# Side-chain substitutions in a minibinder against RusA

The site on RusA, a crossover junction endodeoxyribonuclease from Gammaproteobacteria, poses a mixed chemical problem. Nonpolar side chains lie among charged ones and exposed backbone, spread across strands, loops and a helix. A binder must cover the oily surface without depriving the polar groups of partners.

Target sequence: MYRLVLPFPPSNNTYYRHVDNKVVLSKKGRLYKADVAKVLESYGYARLMIDKPVICRLELYRPDKKKKWDSDNYFKGVYDSLSHAGFWVDDHLVVESQARKMEPDGLGRVVVNVDYDMGNTF

Starting binder, a 64-residue design that presents two helices to the site: MSEKIKELKKILKELEKIEKEAVKFARANKKISKVDAMVILQAVANLIQLVEEMIKEEEEKEQQ

Predicted starting complex, target first:
Amino acid sequence: MYRLVLPFPPSNNTYYRHVDNKVVLSKKGRLYKADVAKVLESYGYARLMIDKPVICRLELYRPDKKKKWDSDNYFKGVYDSLSHAGFWVDDHLVVESQARKMEPDGLGRVVVNVDYDMGNTF
Amino acid sequence: MSEKIKELKKILKELEKIEKEAVKFARANKKISKVDAMVILQAVANLIQLVEEMIKEEEEKEQQ
Repeated sequence: MYRLVLPFPPSNNTYYRHVDNKVVLSKKGRLYKADVAKVLESYGYARLMIDKPVICRLELYRPDKKKKWDSDNYFKGVYDSLSHAGFWVDDHLVVESQARKMEPDGLGRVVVNVDYDMGNTF
Repeated sequence: MSEKIKELKKILKELEKIEKEAVKFARANKKISKVDAMVILQAVANLIQLVEEMIKEEEEKEQQ
């Protein structure tokens, strides 16, 4: 079980941009990805290369008091950044994703809970 | 419940209070970067996880 404390992510639509019929990483996306790599390196979770199925749950603490927003718009930036830092081999390993809105407390962040999936049962 | 488990649970409650104080400190201190704030909060989360693992190990010993 891993519990990661990361900066609040840009939304999926902010993490990527559309330029001339291509999808590219935005400036905010590049900065977020770099910040995540620094944080994971600092506490030794970079390059773990988890290679087994996982369940991933996000706890989203907004940095502002915005009341109308979609909790499912924040997975891509987090997952891409964790893949880049080498926390897991590839985010296709995530077999279940959950996001929960947390009461804002003035410090924007995402807490990422990662557990090994104990199995698919029919 | 063993005395060791009770003491570990007391420590866990104190660490949870420290976590809340660390959030308040990071929120109030504009001189700390968001990366540094996350690193500090991660250190507290790691201590909490360590104590939780110690409790689990002691509970498993009681099942033997």

All structures and binding changes come from a model's predictions for each variant, not from measurement. Substitutions are always in the binder, and each mutant is compared with the parent, the best design up to that point.

## Val23 to Leu, Leu41 to Tyr, Gln42 to Tyr

Val23, in the first helix, touches target Leu107. In the second helix, Leu41 rests on target Val5, while Gln42 hydrogen-bonds to target Tyr43 and the backbone of Arg3 and Val5. Predicted affinity decreases sharply, and no reliable complex emerges. Added bulk or lost hydrogen bonds could be responsible, but the substitutions cannot be separated.

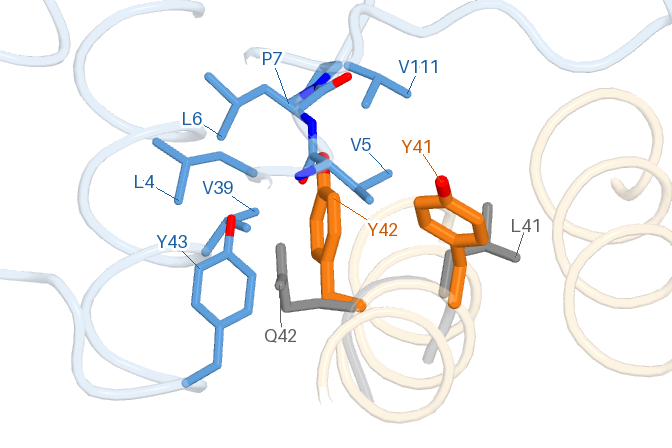
Gln42 to Tyr and Leu41 to Tyr, overlaid on the parent's pose near target Val5 and Tyr43, with old side chains gray, new ones orange and target residues blue. The close-ups each come from a single predicted structure, whose polar contacts are dashed; the text goes by what most predictions agree on, which may be fewer bonds.

## Val35 to Tyr

Val35, early in the second helix, lies against Asp35 and Val39 of the target helix. The mutant ranks far lower and has no dependable binding pose. The aromatic ring is probably too large for the space between the two helices.

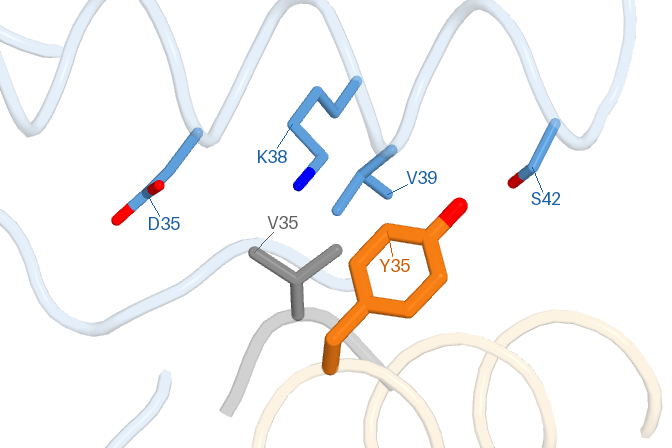
Val35 to Tyr, with target Asp35, Lys38 and Val39.

## Leu41 to Tyr

Here the leucine resting on target Val5 changes alone. Predicted affinity again decreases steeply, with no trustworthy pose. This substitution would suffice to explain the earlier triple mutant, and suggests that the position suits an aliphatic side chain better than a bulky ring.

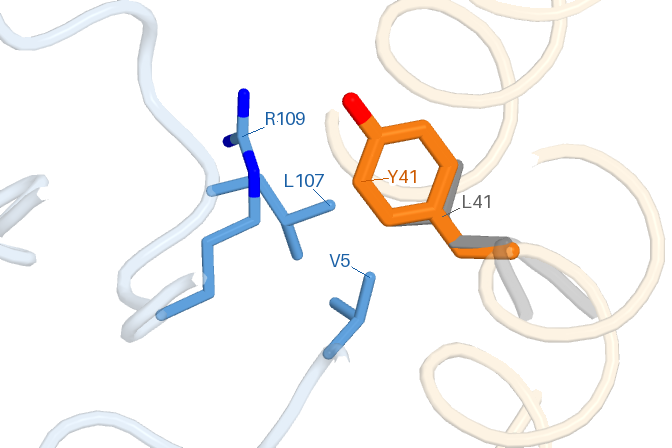
Leu41 to Tyr, with target Val5, Leu107 and Arg109.

## Arg27 to Val

Arg27, in the first helix, hydrogen-bonds to the backbone of target Asp105 and touches Gly106. The mutant ranks higher and becomes the parent. Valine gives up the hydrogen bond but meets both Gly106 and Leu107, and binder Gln42 gains contact with target Leu4. Covering the loop's leucine is probably worth more than an exposed bond from a flexible arginine.

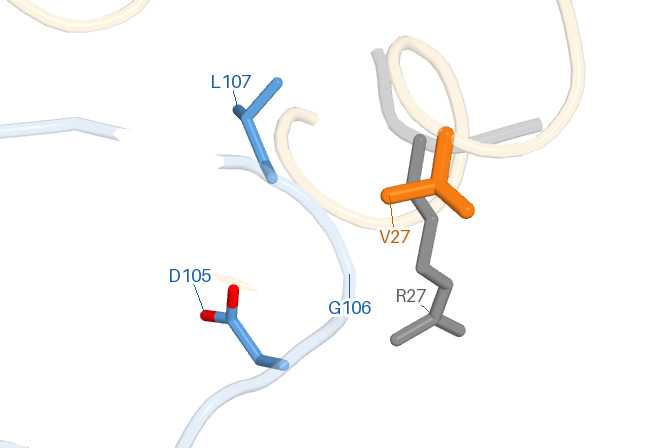
Arg27 to Val, with target Asp105, Gly106 and Leu107.

## Leu41 to Asn, Gln42 to Glu, Gln49 to Asp

Leu41 covers target Val5, Gln42 bonds to the backbone of Arg3 and Val5, and Gln49 to that of Met1. The combination is expected to hurt greatly, and the model cannot place the binder with confidence. Plausibly, asparagine covers Val5 poorly, while carboxylates cannot donate hydrogen bonds as amides do.

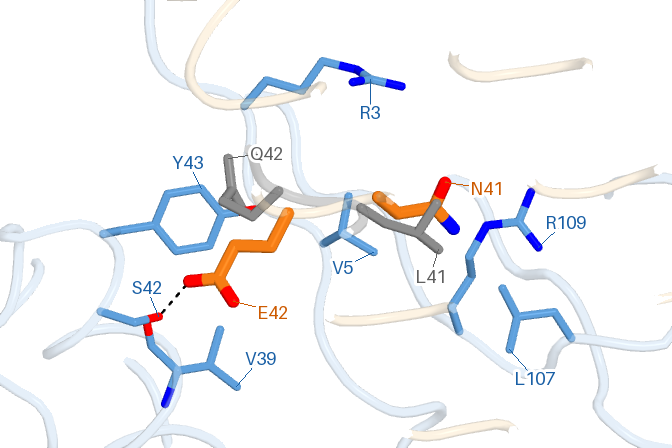
Gln42 to Glu and Leu41 to Asn, with target Arg3, Val5 and Tyr43.

## Lys34 to Glu, Gln42 to Asp, Ala43 to Ser

Lys34 initially pairs with target Asp35 but has no stable partner in this parent. Gln42 bonds to the target strand, and Ala43 meets target Tyr43 through close contact and a backbone hydrogen bond. Predicted affinity decreases. Glu34 reaches Pro7 but sits near the like-charged Asp35, Asp42 keeps the bond to Val5 but not Arg3, and Ser43 leaves Tyr43. Any of these could contribute.

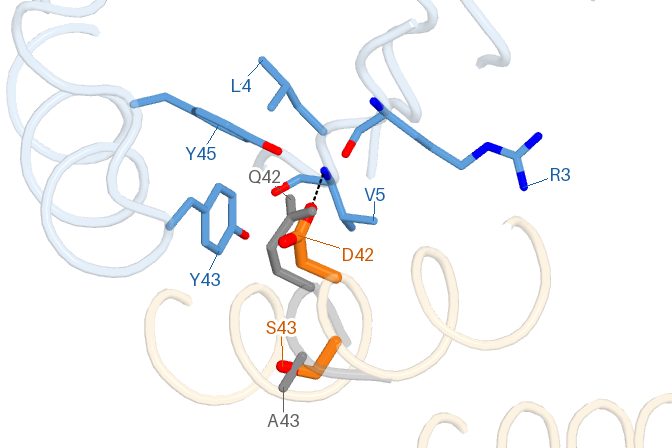
Gln42 to Asp and Ala43 to Ser, with target Arg3, Val5 and Tyr43.

## Lys34 to Gly, Ala43 to Val, Asn46 to Val

Lys34 lacks a steady partner, Ala43 touches target Tyr43, and Asn46 hydrogen-bonds to target Tyr45. Predicted affinity is essentially unchanged, and the parent stays. None of the new residues holds a contact, but binder Ala37 and Leu41 reach target Leu107, possibly offsetting the losses.

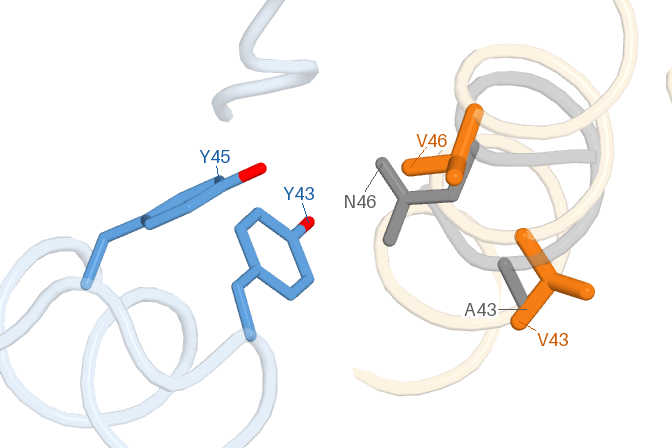
Asn46 to Val and Ala43 to Val, with target Tyr43 and Tyr45.

## Val27 to Asn, Gln42 to Ile, Ala43 to Gln

Val27 covers target Gly106 and Leu107, Gln42 bonds to the strand backbone, and Ala43 adjoins target Tyr43. The mutant ranks much lower, with no credible docked arrangement. Isoleucine cannot replace the glutamine's hydrogen bonds, and two small nonpolar residues turn polar, so several causes are possible.

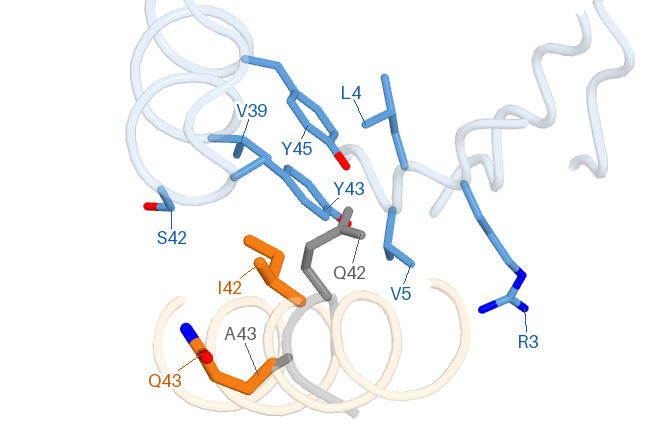
Gln42 to Ile and Ala43 to Gln, with target Arg3, Val5 and Tyr43.

## Lys30 to Pro, Met38 to Phe, Lys56 to Arg

Neither Lys30, in the binder's loop, nor Lys56 holds a target contact. Met38 nestles among target Val5, Leu6, Pro7, Val39, Leu107 and Arg109. Predicted affinity decreases. Phe38 keeps the same neighbors and the other new residues remain unpartnered, so the contacts offer no explanation. The rigid ring may fit less well, or proline may strain the loop.

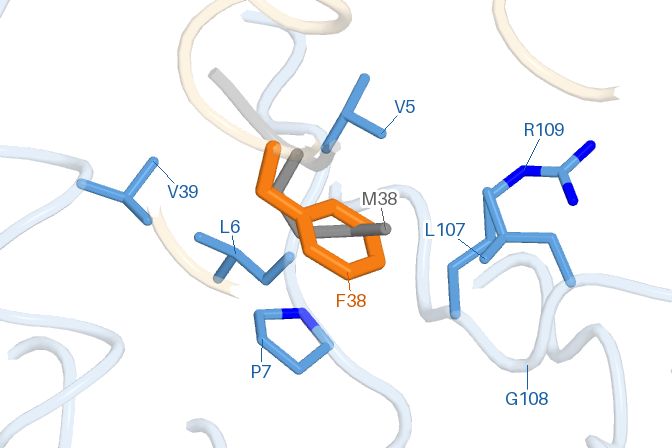
Met38 to Phe, with target Val5, Leu6, Pro7, Val39, Leu107 and Arg109.

## Val39 to Ile

Binder Val39 touches target Ser42 and Tyr43, with a backbone hydrogen bond to the latter. The mutant ranks about level with the parent and is not adopted. Isoleucine keeps these contacts and also reaches target Val39, while binder Lys34 pairs with Asp35 again. The extra carbon appears to fit without clear benefit.

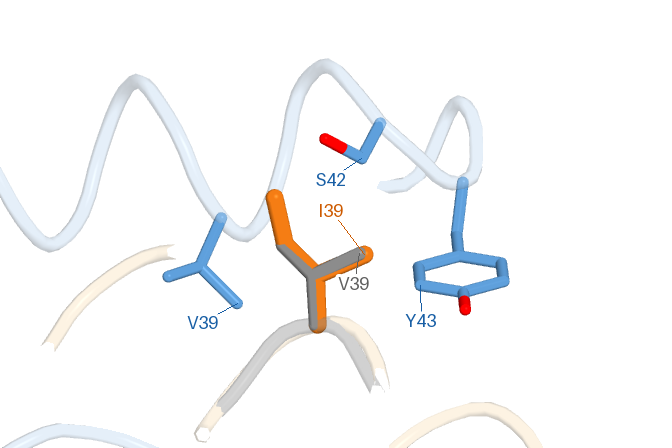
Val39 to Ile, with target Val39, Ser42 and Tyr43.

## Lys34 to Thr, Val39 to Ile, Gln49 to Ala

In the parent, Lys34 is unpartnered, Val39 meets target Ser42 and Tyr43, and Gln49 bonds to the backbone of target Met1. Predicted affinity increases, and all three substitutions carry forward. Thr34 touches Pro7, Ile39 reaches target Val39, and Ala49 only grazes Met1 and Arg3. Binder Glu19 also gains a salt bridge to target Arg3. Because Ile39 alone is neutral, the gain probably involves one or both of the other substitutions.

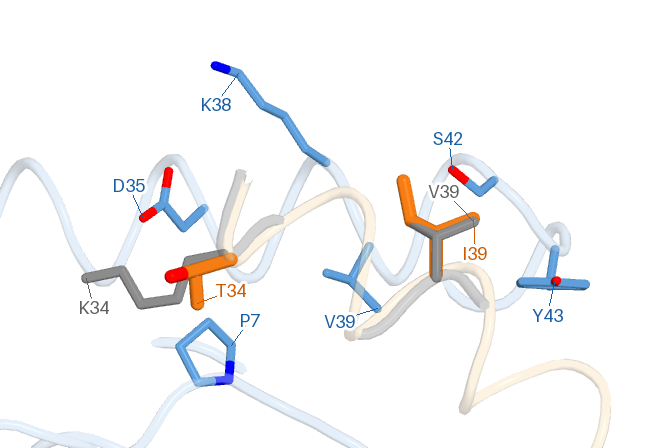
Val39 to Ile and Lys34 to Thr, with target Pro7, Val39, Ser42 and Tyr43.

## Glu19 to Tyr

Glu19, in the first helix, makes the salt bridge to target Arg3. The mutant ranks far lower. Tyrosine hydrogen-bonds to Arg109 instead, and binder Val23, Val35 and Gln42 each lose a contact. A neutral ring seems a poor replacement for a carboxylate near these arginines, and its bulk may shift the binder.

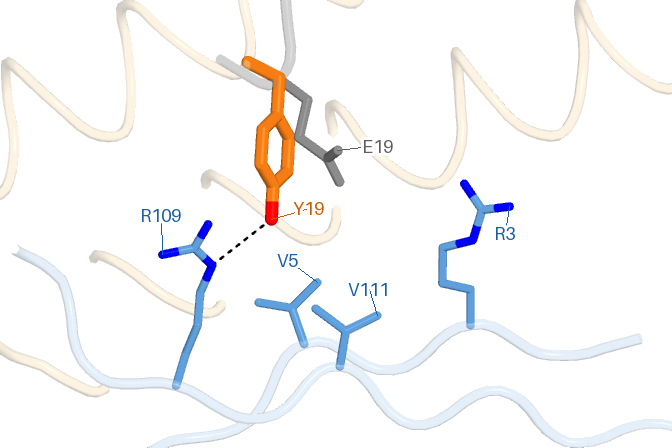
Glu19 to Tyr, with target Arg3 and Arg109.

## Ala26 to Leu, Met38 to Phe, Ala43 to Ser

Ala26 brushes target Leu107, Met38 fills the nonpolar patch around Val5 and Pro7, and Ala43 meets target Tyr43. The set is expected to hurt binding. Leu26 engages Leu107 while Phe38 loses it, and Ser43 hydrogen-bonds to Tyr43. Both mutants containing Phe38 rank lower, hinting that flexible methionine fits better, although neither isolates it.

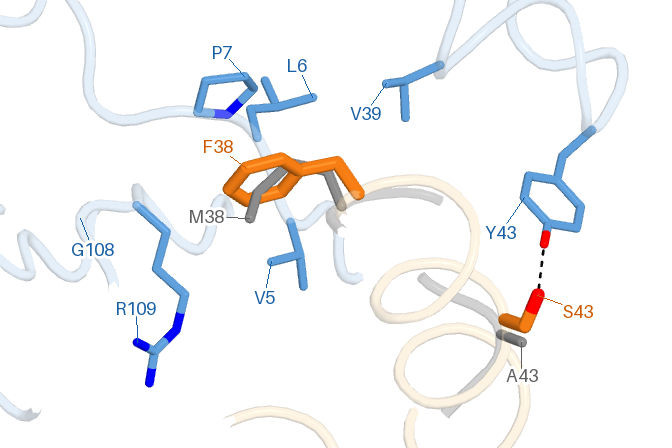
Met38 to Phe and Ala43 to Ser, with target Val5, Pro7 and Tyr43.

## Ile39 to Arg, Leu41 to Phe, Lys56 to Arg

Ile39 lies against target Val39, Ser42 and Tyr43, Leu41 covers Val5, and Lys56 skims Met1. Predicted affinity decreases substantially. Arg39 retains only glancing contact, and binder Thr34 and Val35 lose partners. Phe41 adds Leu107 and Arg56 pairs with target Asp115, but these gains apparently cannot offset looser packing along the target helix.

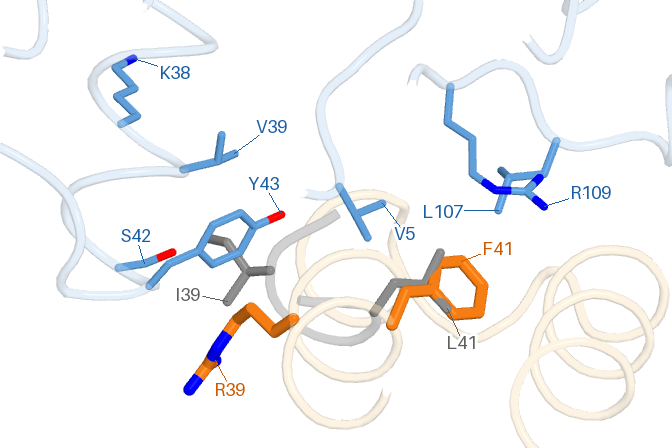
Ile39 to Arg and Leu41 to Phe, with target Val5, Val39, Ser42 and Tyr43.

## Val27 to His, Ala49 to Gln, Glu53 to Val

Val27 covers target Gly106 and Leu107, Ala49 lightly meets Met1 and Arg3, and Glu53 bonds to the Met1 backbone. The mutant ranks far below the parent. His27 bonds to the Gly106 backbone but abandons Leu107. Gln49 bonds to Met1, Val53 makes no lasting contact, and binder Glu19 loses its salt bridge. The new hydrogen bonds seem not to repay these losses.

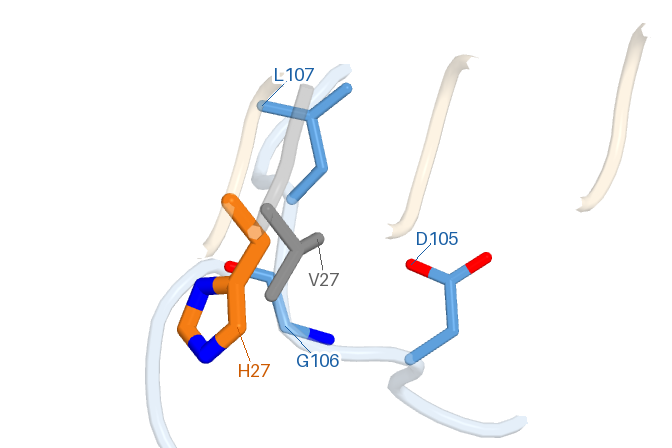
Val27 to His, with target Asp105, Gly106 and Leu107.

## Ala43 to Glu

Ala43 sits against target Tyr43 and bonds to it through the backbone. Predicted affinity decreases. Glutamate finds no steady partner, and binder Thr34, Val35 and Met38 lose contacts. Since valine is tolerated here in an earlier combination, charge or length is a likelier cause than the lost tyrosine contact alone.

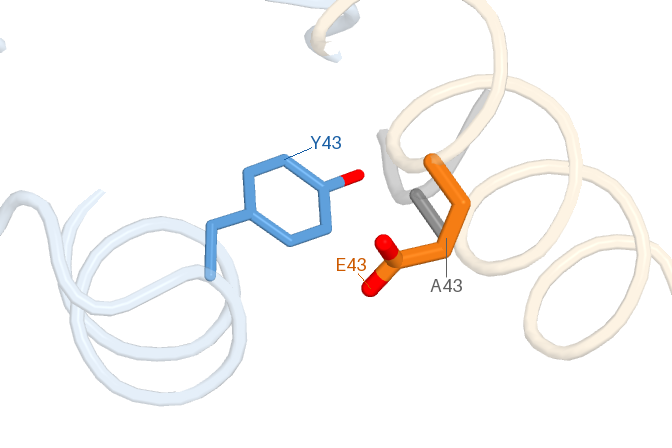
Ala43 to Glu, with target Tyr43.

## Asn46 to Leu

Asn46 both touches and hydrogen-bonds to target Tyr45. The mutant ranks lower. Leucine scarcely reaches the tyrosine, and binder Gln42 loses contact with it too. The amide probably helps hold this edge, although the earlier Val46 combination drops the same bond at no net cost.

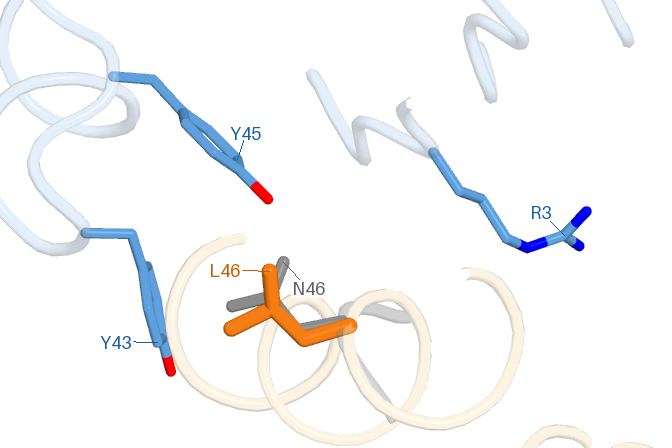
Asn46 to Leu, with target Arg3, Tyr43 and Tyr45.

## Ile39 to Val, Ala49 to Arg, Glu53 to Thr

Ile39 meets the target helix, Ala49 grazes target Met1 and Arg3, and Glu53 bonds to the Met1 backbone. Predicted affinity decreases. Valine preserves the isoleucine's contacts, Arg49 bonds to Met1 and touches Tyr2, and Thr53 only brushes Met1. As valine and isoleucine rank alike earlier, position 49 or 53 is the likelier cause.

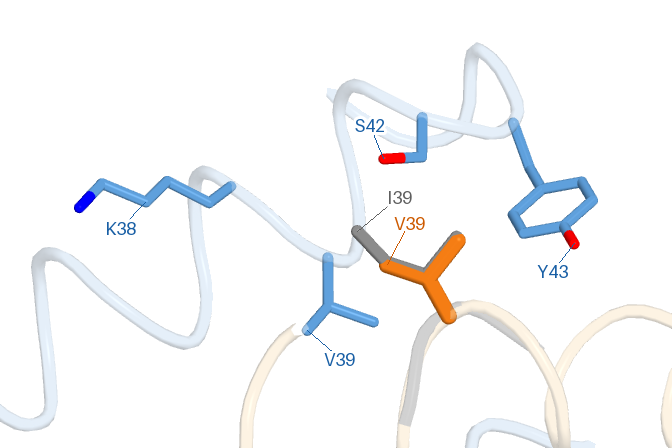
Ile39 to Val, with target Val39, Ser42 and Tyr43.

## Glu21 to Asp, Ala22 to Leu, Glu52 to Met

Glu21 and Ala22, in the first helix, hold no target contacts, while Glu52 lies against target Met1. The mutant ranks higher and becomes the parent. Asp21 and Leu22 stay off the target, Met52 still touches Met1, and binder Ala43 loses its backbone hydrogen bond. The contacts do not explain the gain, though methionine may be a better nonpolar partner for Met1.

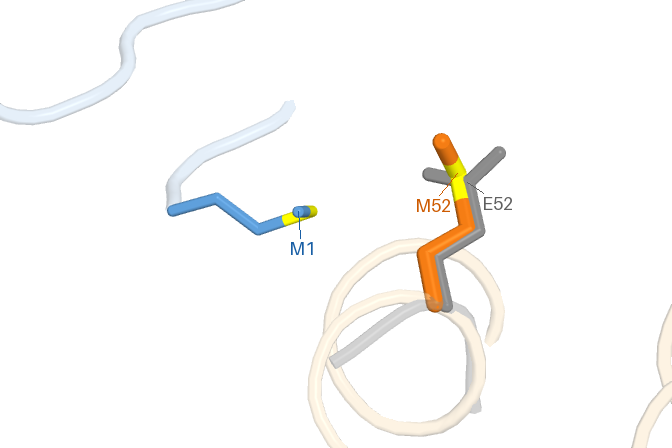
Glu52 to Met, with target Met1.

## What the target asks of a binder

This last mutant is the best overall, ranking far above the start with a confidently modelled interface. It carries Asp21, Leu22, Val27, Thr34, Ile39, Ala49 and Met52.

Final binder: MSEKIKELKKILKELEKIEKDLVKFAVANKKISTVDAMIILQAVANLIALVMEMIKEEEEKEQQ

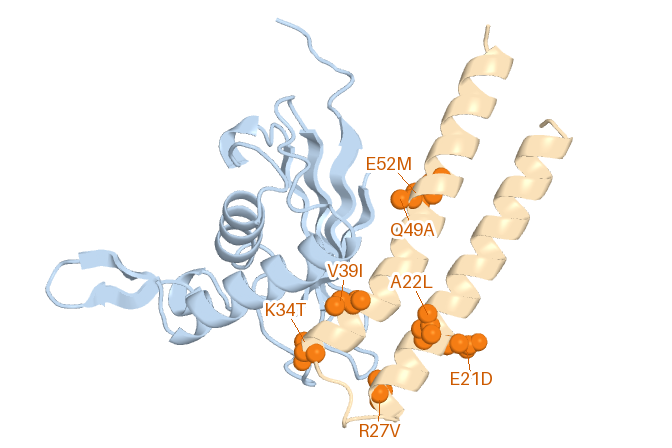
The final complex, with the target pale blue, the binder pale orange and side chains that differ from the start as orange spheres.

The predictions favor an aliphatic core. Binder Met38 and Leu41 cover the patch around target Val5, while Val23, Ala26 and Val27 gather around target Leu107. Along the target helix, position 35 favors valine over a ring, and position 39 accepts valine or isoleucine.

The favored polar residues have specific partners: binder Gln42 bonds to the backbone of target Arg3 and Val5, Glu19 pairs with Arg3, and Asn46 bonds to Tyr45. Every mutant replacing Gln42 ranks lower, though none changes it alone. Thr34, Ala49 and Met52 are supported only in combination.

The predictions argue against tyrosine at binder positions 19, 35 and 41, glutamate at 43 and leucine at 46. More tentatively, they disfavor phenylalanine at 38, arginine at 39, and trading the nonpolar contact at 27 for a hydrogen bond.